The target is the site-specific recombinase XerD from Bacillaceae.

Target sequence: MQDLLHAFKEWLIEEGKSPKTMESYVGDVAKFQAYMVEKVVDSRQPLSRFSFVRYKQHLIDNGYAVATINKKINSLKVYNDFLQKKWYYVKKINT

Starting minibinder: SSSEELEEEIEEYNMAVNISAAIALQLLMKARRIAEELLEKGLDPEEALARIRRNIETAIRYLEIARDNYEELMELLRRRAQ

Predicted structure:
């Protein structure tokens, strides 16, 4: 069960995203989170901004085109926007 | 440019903070659901408690990750303000 991803889906609907776009963003975030749980927890290495570099390399190694990789990273940026706007985590840091 | 590089670094650390915290929250919600199922459905207590503990331990780890990334983010924000 992924209650936050359900809330993200609902937020995307509120923002007027098409069903196709919504499922794409949610799917990309879910896959990234699964990757992080498997690799970070098992390896005990902390998630950091360099984890996105490792995820990008993982996608390259699995044969994804650059445009597809960039699209998947953009999905994470959209998810971060949701997290900030719905007051779940750290709000606007810079004033 | 170096200004663009700093802004990208800030965004990446901000993402690391928020997404780590989101994973922790999801794990805690899962632990809470298992506890509710134990009370309502009579799950095997030893197995259910082990699953709960594992989810909580992992959530704590992700909160520590969020804290560490937040410290780096604050340093970057101080540099930008100069």
């Amino acid at each position: 069960m992924q209650d936050l991803l359900h809330a993200f889906k609902e937020w995307l609907i509120e923002e007027g995203k098409s069903p196709k776009t919504m499922e794409s963003y949610v799917g990309d975030v879910a896959k990234f989170q699964a990757y992080m749980v498997e690799k970070v927890v098992d390896s005990r290495q902390p998630l950091s901004r360099f984890s996105f570099v490792r995820y990008k390399q993982h996608l390259i190694d699995n044969g994804y085109a650059v445009a597809t990789i960039n699209k998947k990273i953009n999905s994470l940026k959209v998810y971060n926007d949701f997290l900030q706007k719905k007051w779940y985590y750290v709000k606007k840091i810079n004033t | 440019s170096s200004s663009e590089e700093l802004e990208e670094e800030i965004e990446e650390y901000n993402m690391a903070v928020n997404i780590s915290a989101a994973i922790a929250l999801q794990l805690l919600m899962k632990a809470r659901r298992i506890a509710e199922e134990l009370l309502e459905k009579g799950l095997d207590p030893e197995e259910a408690l082990a699953r709960i503990r594992r989810n909580i331990e992992t959530a704590i780890r992700y909160l520590e990750i969020a804290r560490d990334n937040y410290e780096e983010l604050m340093e970057l924000l101080r540099r930008r303000a100069q």

All structures and binding effects described here are computed predictions, and none has been measured.

The first variant is E12Q+V17L, on the binder's first helix. E12 only grazes target F52, while V17 rests on target V90. Predicted binding improves after these swaps. Q12 lies against target R49 and hydrogen-bonds to it, whereas L17 finds no steady partner. The new amide contact may be the benefit, though the swaps are not tested separately. This variant becomes the template, the best design so far, on which further swaps are made.

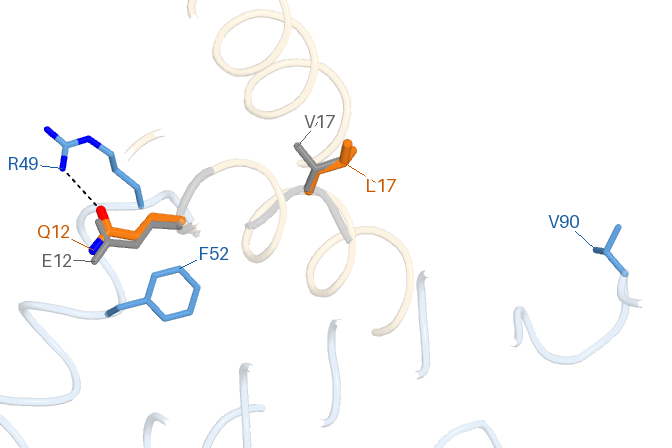
E12Q+V17L with target R49, F52 and V90, with old side chains in gray, new ones in orange and target residues in blue. Only one of the repeated predictions is pictured each time, with dashes for its possible hydrogen bonds; the description keeps to bonds found in a majority of the models.

In N14D+N18Q, binder N14 starts out brushing target N80 and Q84, and binder N18 hydrogen-bonds to N80 and touches target L83. The variant is predicted to perform far worse than the template. D14 hydrogen-bonds to N80 and Q84, but Q18 merely leans on N80, the pose shifts, and binder E9 and Q12 lose target R49. Glutamine may be too long for asparagine's bond, although the new charge could also be responsible.

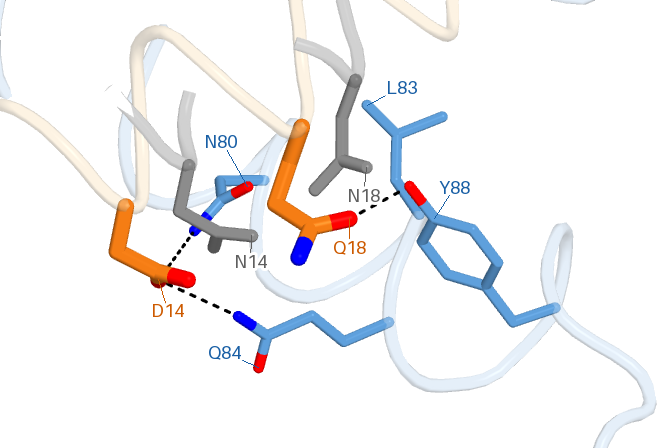
N14D+N18Q with target N80, L83, Q84 and Y88.

A22L enlarges a first-helix alanine that sits against target Y79 and L83. Modelled binding trails far behind the template's. No reliable pose emerges, probably because the helix approaches so closely here that there is room for a methyl group but not for leucine.

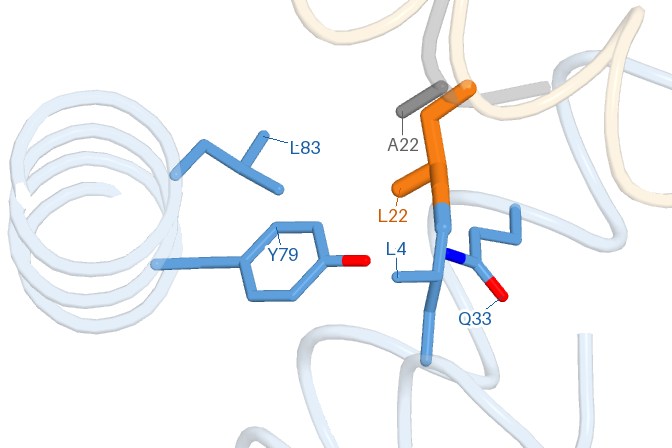
A22L with target L4, Q33, Y79 and L83.

A16P replaces an alanine touching target S48. Placed in the template, it shifts predicted binding unfavorably. P16 meets target F52, while binder E9 and Q12 lose their bonds to target R49, and binder Q26 its bond to target Q33. Proline lacks the backbone NH that a helix needs, so it may distort the main binding helix.

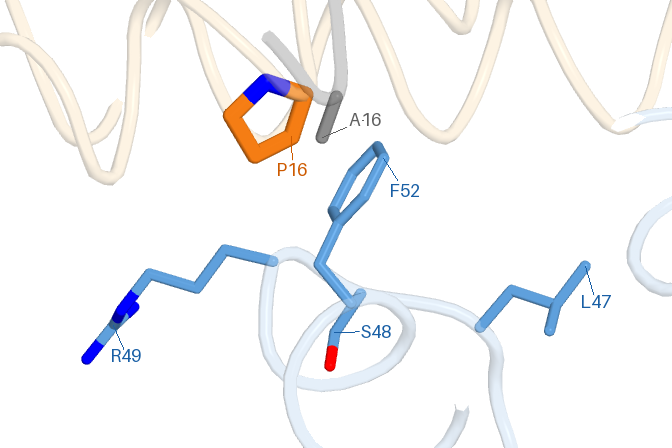
A16P with target L47, S48, R49 and F52.

I23W changes a first-helix residue lying against target Q33. Predicted binding deteriorates sharply, and the complex has no dependable arrangement. The large indole likely cannot fit against the target helix that carries Q33.

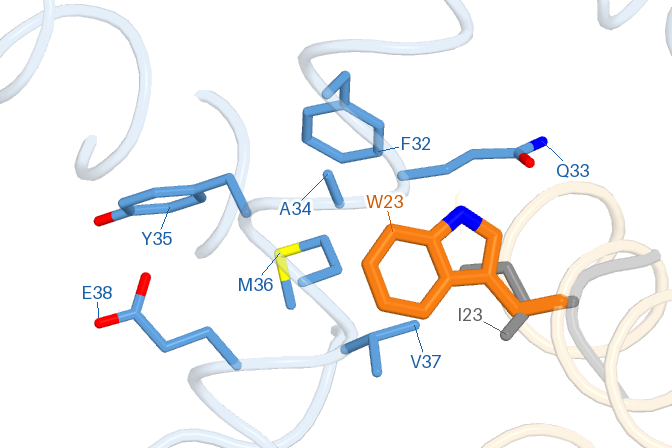
I23W laid onto the template's pose, with target F32, Q33, M36, V37 and their neighbors.

On the second helix, T58V alters a threonine in faint contact with target V40. The variant is expected to perform on par with the template. V58 just reaches target V40 and V41, apparently burying too little surface for the change from hydroxyl to methyl to matter.

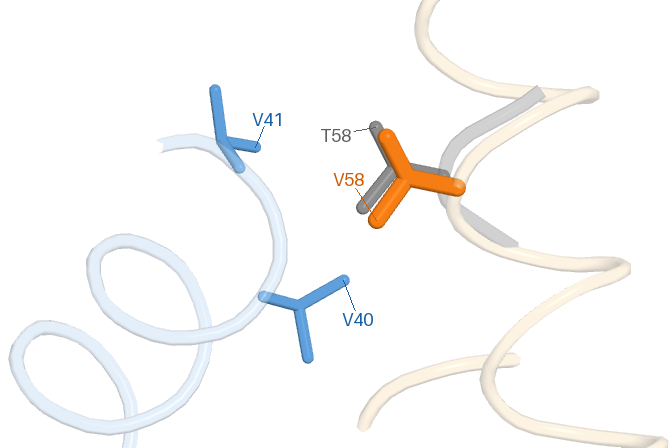
T58V with target V40 and V41.

Q12Y+M15A changes the glutamine bonded to target R49 and a methionine nestled among target F52, L76, K77 and N80. Computed binding falls well short of the template's. The pose moves, Y12 settles on target F52, V53 and I73, and A15 keeps only F52 and N80. Binder E9 also loses its salt bridge to R49. Both the broken polar contacts and the space vacated by methionine are plausible costs.

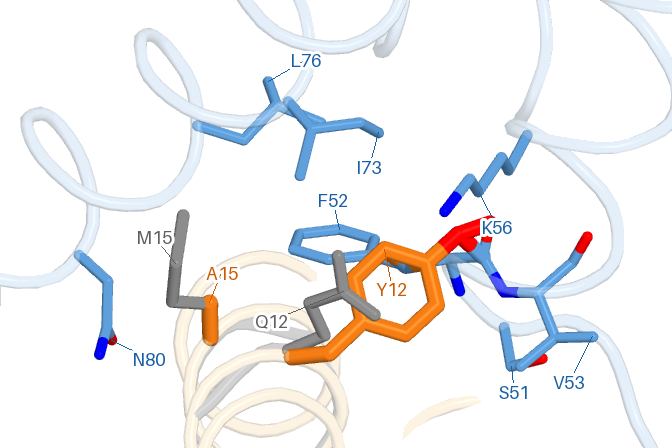
Q12Y+M15A, with the old binder laid onto the new pose, near target F52, V53, I73, L76 and N80.

M29T+N69D involves both helices: M29 touches target D3, and N69 hydrogen-bonds to the backbone of target L47. Together the swaps push predicted binding strongly in the wrong direction. T29 has no lasting contact, and D69 only skims target S48 and R49. Aspartate cannot donate a hydrogen bond as asparagine can, which may explain the lost backbone link, but either swap could contribute to the decline.

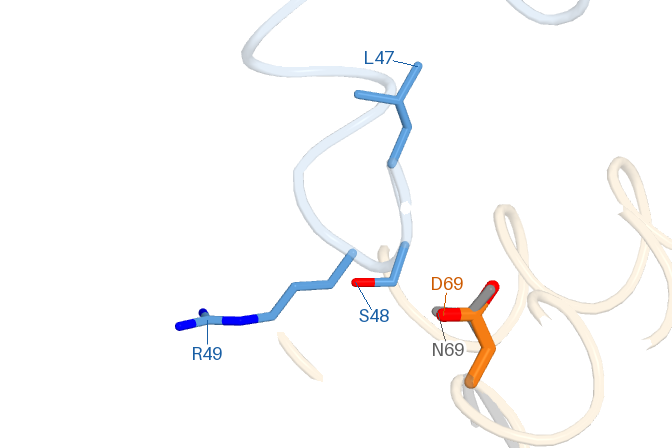
N69D with target L47, S48 and R49.

M29W changes that same methionine beside target D3, this time alone. Predicted binding remains comparable. W29 spreads over target Q2, D3, L4 and W87, so there is room for bulk, but the contacts do not explain why the added surface brings no gain. The template keeps M29.

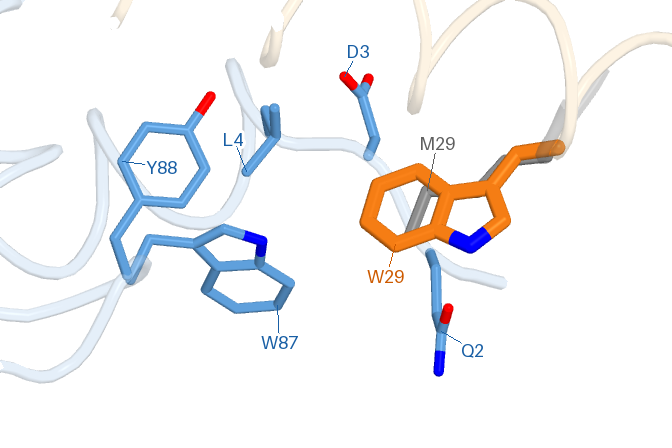
M29W with target Q2, D3, L4, W87 and Y88.

In E11S+Y62R, binder E11 initially has only a glancing contact with target K77. Binder Y62 lies on target M36, V40 and L47 and hydrogen-bonds to the M36 backbone. The variant is predicted to perform much worse than the template, and it yields no trustworthy pose. Replacing an aromatic ring with a charged side chain on a nonpolar patch is the likelier cause, though it is not isolated.

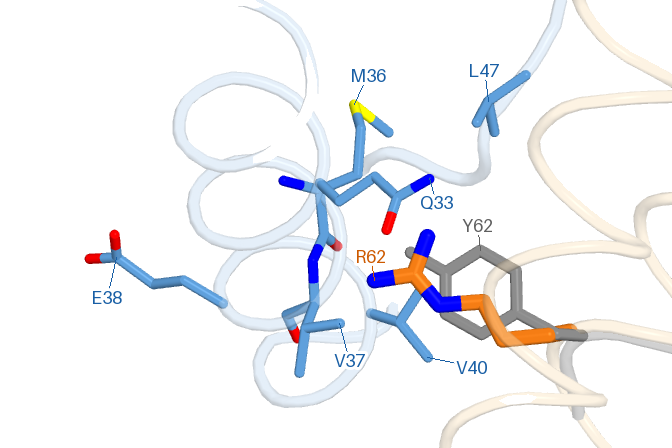
Y62R laid onto the template's pose, with target M36, V37, V40 and L47.

I19F swaps a first-helix isoleucine that packs among target F32, L47 and F52. Modelled binding resembles the template's. The ring keeps F32 and F52, gives up L47, and reaches target L76, Y79 and N80. This largely hydrophobic site seems to accept either shape, and I19 stays.

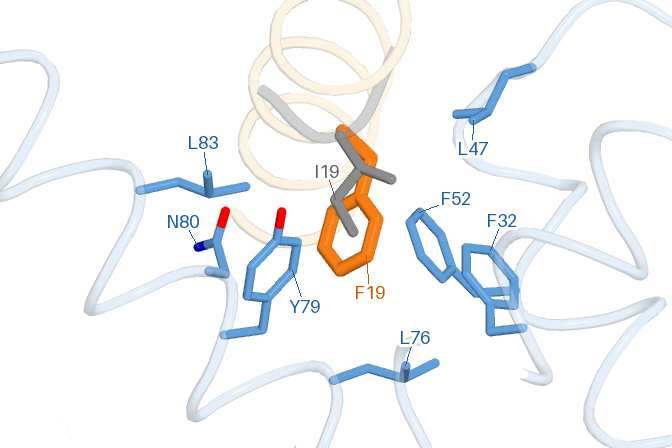
I19F with target F32, L47, F52, L76, Y79 and N80.

E11I returns to the glutamate that brushes target K77. It leaves predicted binding where it was. I11 makes no consistent contact, suggesting that the acid contributes little. That also points toward Y62R as the trouble in the earlier pair, although serine itself is never tested alone.

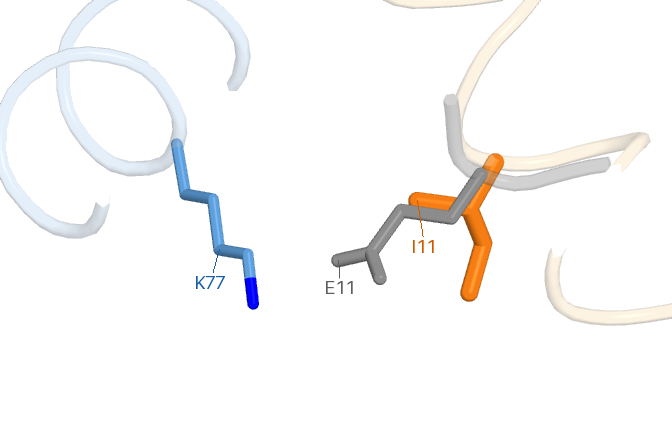
E11I with target K77.

N14E lengthens and charges the asparagine lightly touching target N80 and Q84. Predicted binding deteriorates after the swap. E14 only grazes target N80 and K92, and binder N18 loses contact with target L83. Both variants with an acid here fare poorly, so a neutral amide may suit this position better.

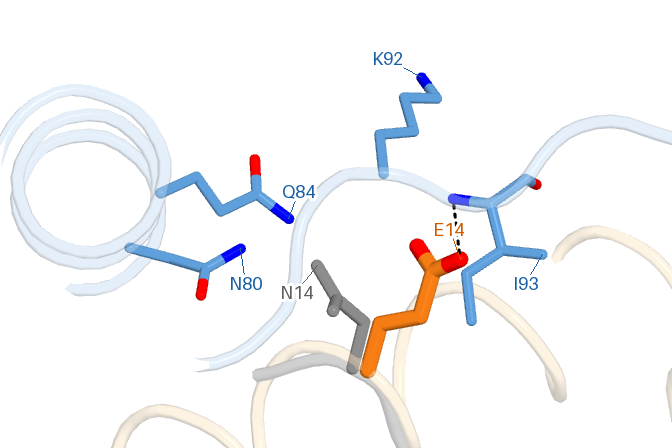
N14E with target N80, Q84, K92 and I93.

I65V trims a second-helix residue resting on target P46 and L47. The variant performs level with the template in the prediction. Valine holds both contacts, so the extra carbon appears dispensable against this loop.

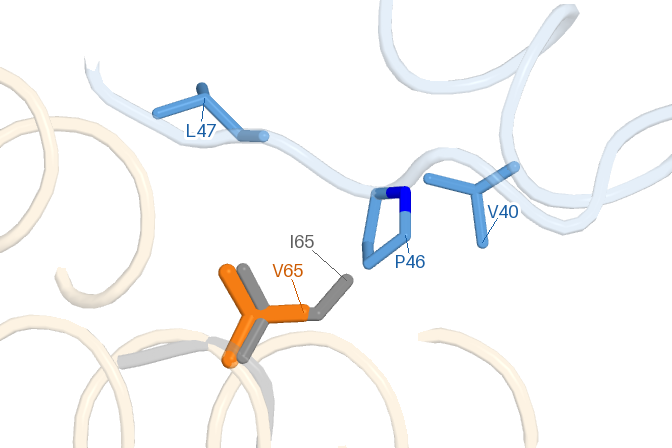
I65V with target V40, P46 and L47.

Y62F removes the hydroxyl from the tyrosine that covers target M36, V40 and L47 and bonds to the M36 backbone. Predicted binding surpasses the template's. F62 gives up that bond and L47, and packs against target M36, V37 and V40. A wholly nonpolar ring probably suits this patch better, since burying a hydroxyl can cost more than its hydrogen bond repays. The backbone at binder N18 and A22 also bonds to target Y88, but so it does with A16P and E11I, without a gain. Y62F joins the template.

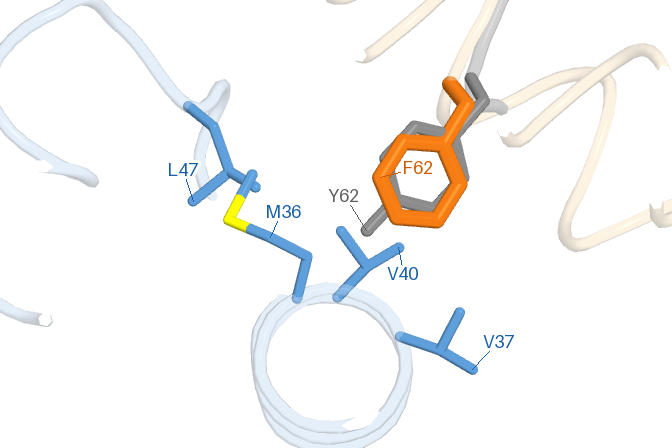
Y62F with target M36, V37, V40 and L47.

R61K changes a second-helix arginine that hydrogen-bonds to the backbone of target V40 and S43 and lies against V40 and the like-charged target R44. In the new template, the swap leaves computed binding essentially unchanged. K61 retains only the packing on V40, so relief from repulsion may offset the lost bonds.

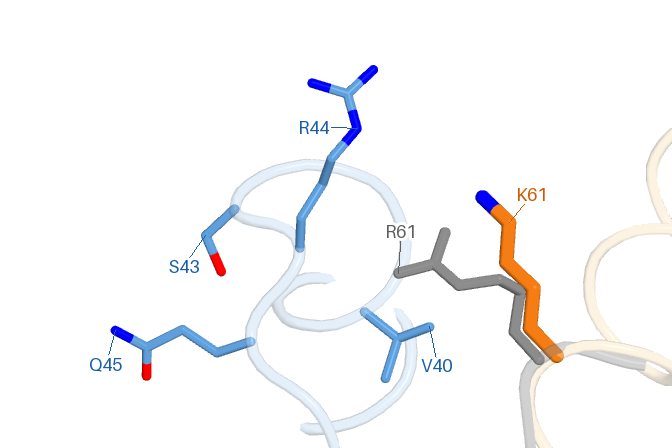
R61K with target V40, S43, R44 and Q45.

E9Q neutralizes the first-helix glutamate that forms a salt bridge with target R49. Predicted binding stays comparable. Q9 has no stable contact, and binder Q12 stops packing on R49. The bridge may be worth little because water competes for exposed charges. The template keeps E9.

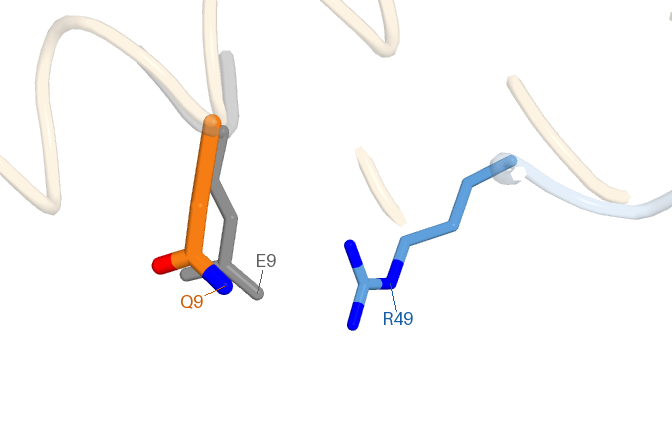
E9Q with target R49.

I23V shortens the isoleucine that now touches target Q33 and M36. This variant is predicted to perform better than the template. V23 contacts only Q33, while binder I65 gains target V40. Taken with the tryptophan result, this suggests a tight spot where a smaller side chain lets the helices settle against the target. The swap is kept.

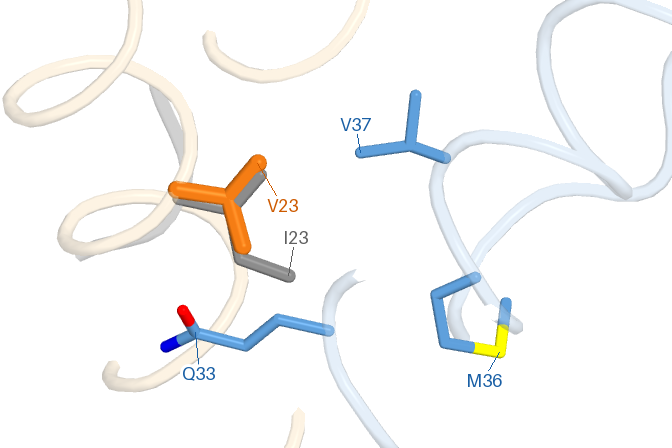
I23V with target Q33, M36 and V37.

The best design overall carries E12Q+V17L+I23V+Y62F. It is predicted to bind far better than the starting binder, and its interface is modelled with confidence.

Final sequence: SSSEELEEEIEQYNMALNISAAVALQLLMKARRIAEELLEKGLDPEEALARIRRNIETAIRFLEIARDNYEELMELLRRRAQ

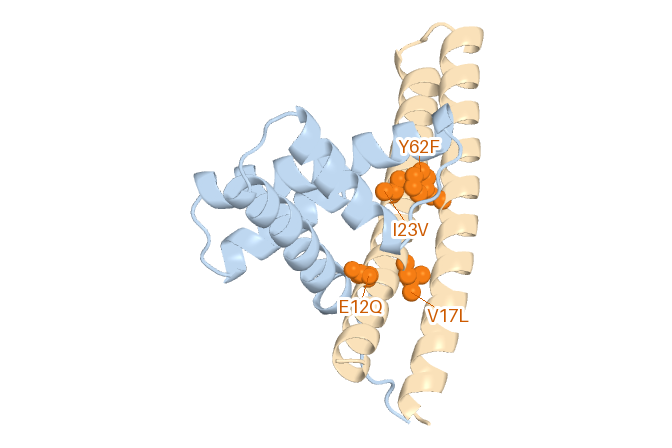
The final complex, with the target in pale blue, the binder in pale orange and the side chains that differ from the start as orange spheres.

For this target, the predictions favor an unbroken first helix with closely fitted side chains. Binder M15 and I19 supply hydrophobic packing around target F32, F52 and L76, and phenylalanine is also tolerated at 19. Small residues suit the close approaches: alanine at 22 against target Y79 and L83, and valine at 23 against target Q33. On the second helix, the preference is for a nonpolar ring at 62 over target V37 and V40, supported by isoleucine or valine at 65.

Neutral amides provide much of the modelled hydrogen bonding: binder Q12 to target R49, binder N14 and N18 to target N80, and binder N69 to the target L47 backbone. The evidence for 12, 15, 18 and 69 comes only from paired swaps. Binder positions 9, 11, 29, 58 and 61 each accept a substitution with little predicted effect. The predictions argue against proline at 16, bulk at 22 or 23 and an acid at 14, and, less certainly, against a charge at 62 or 69.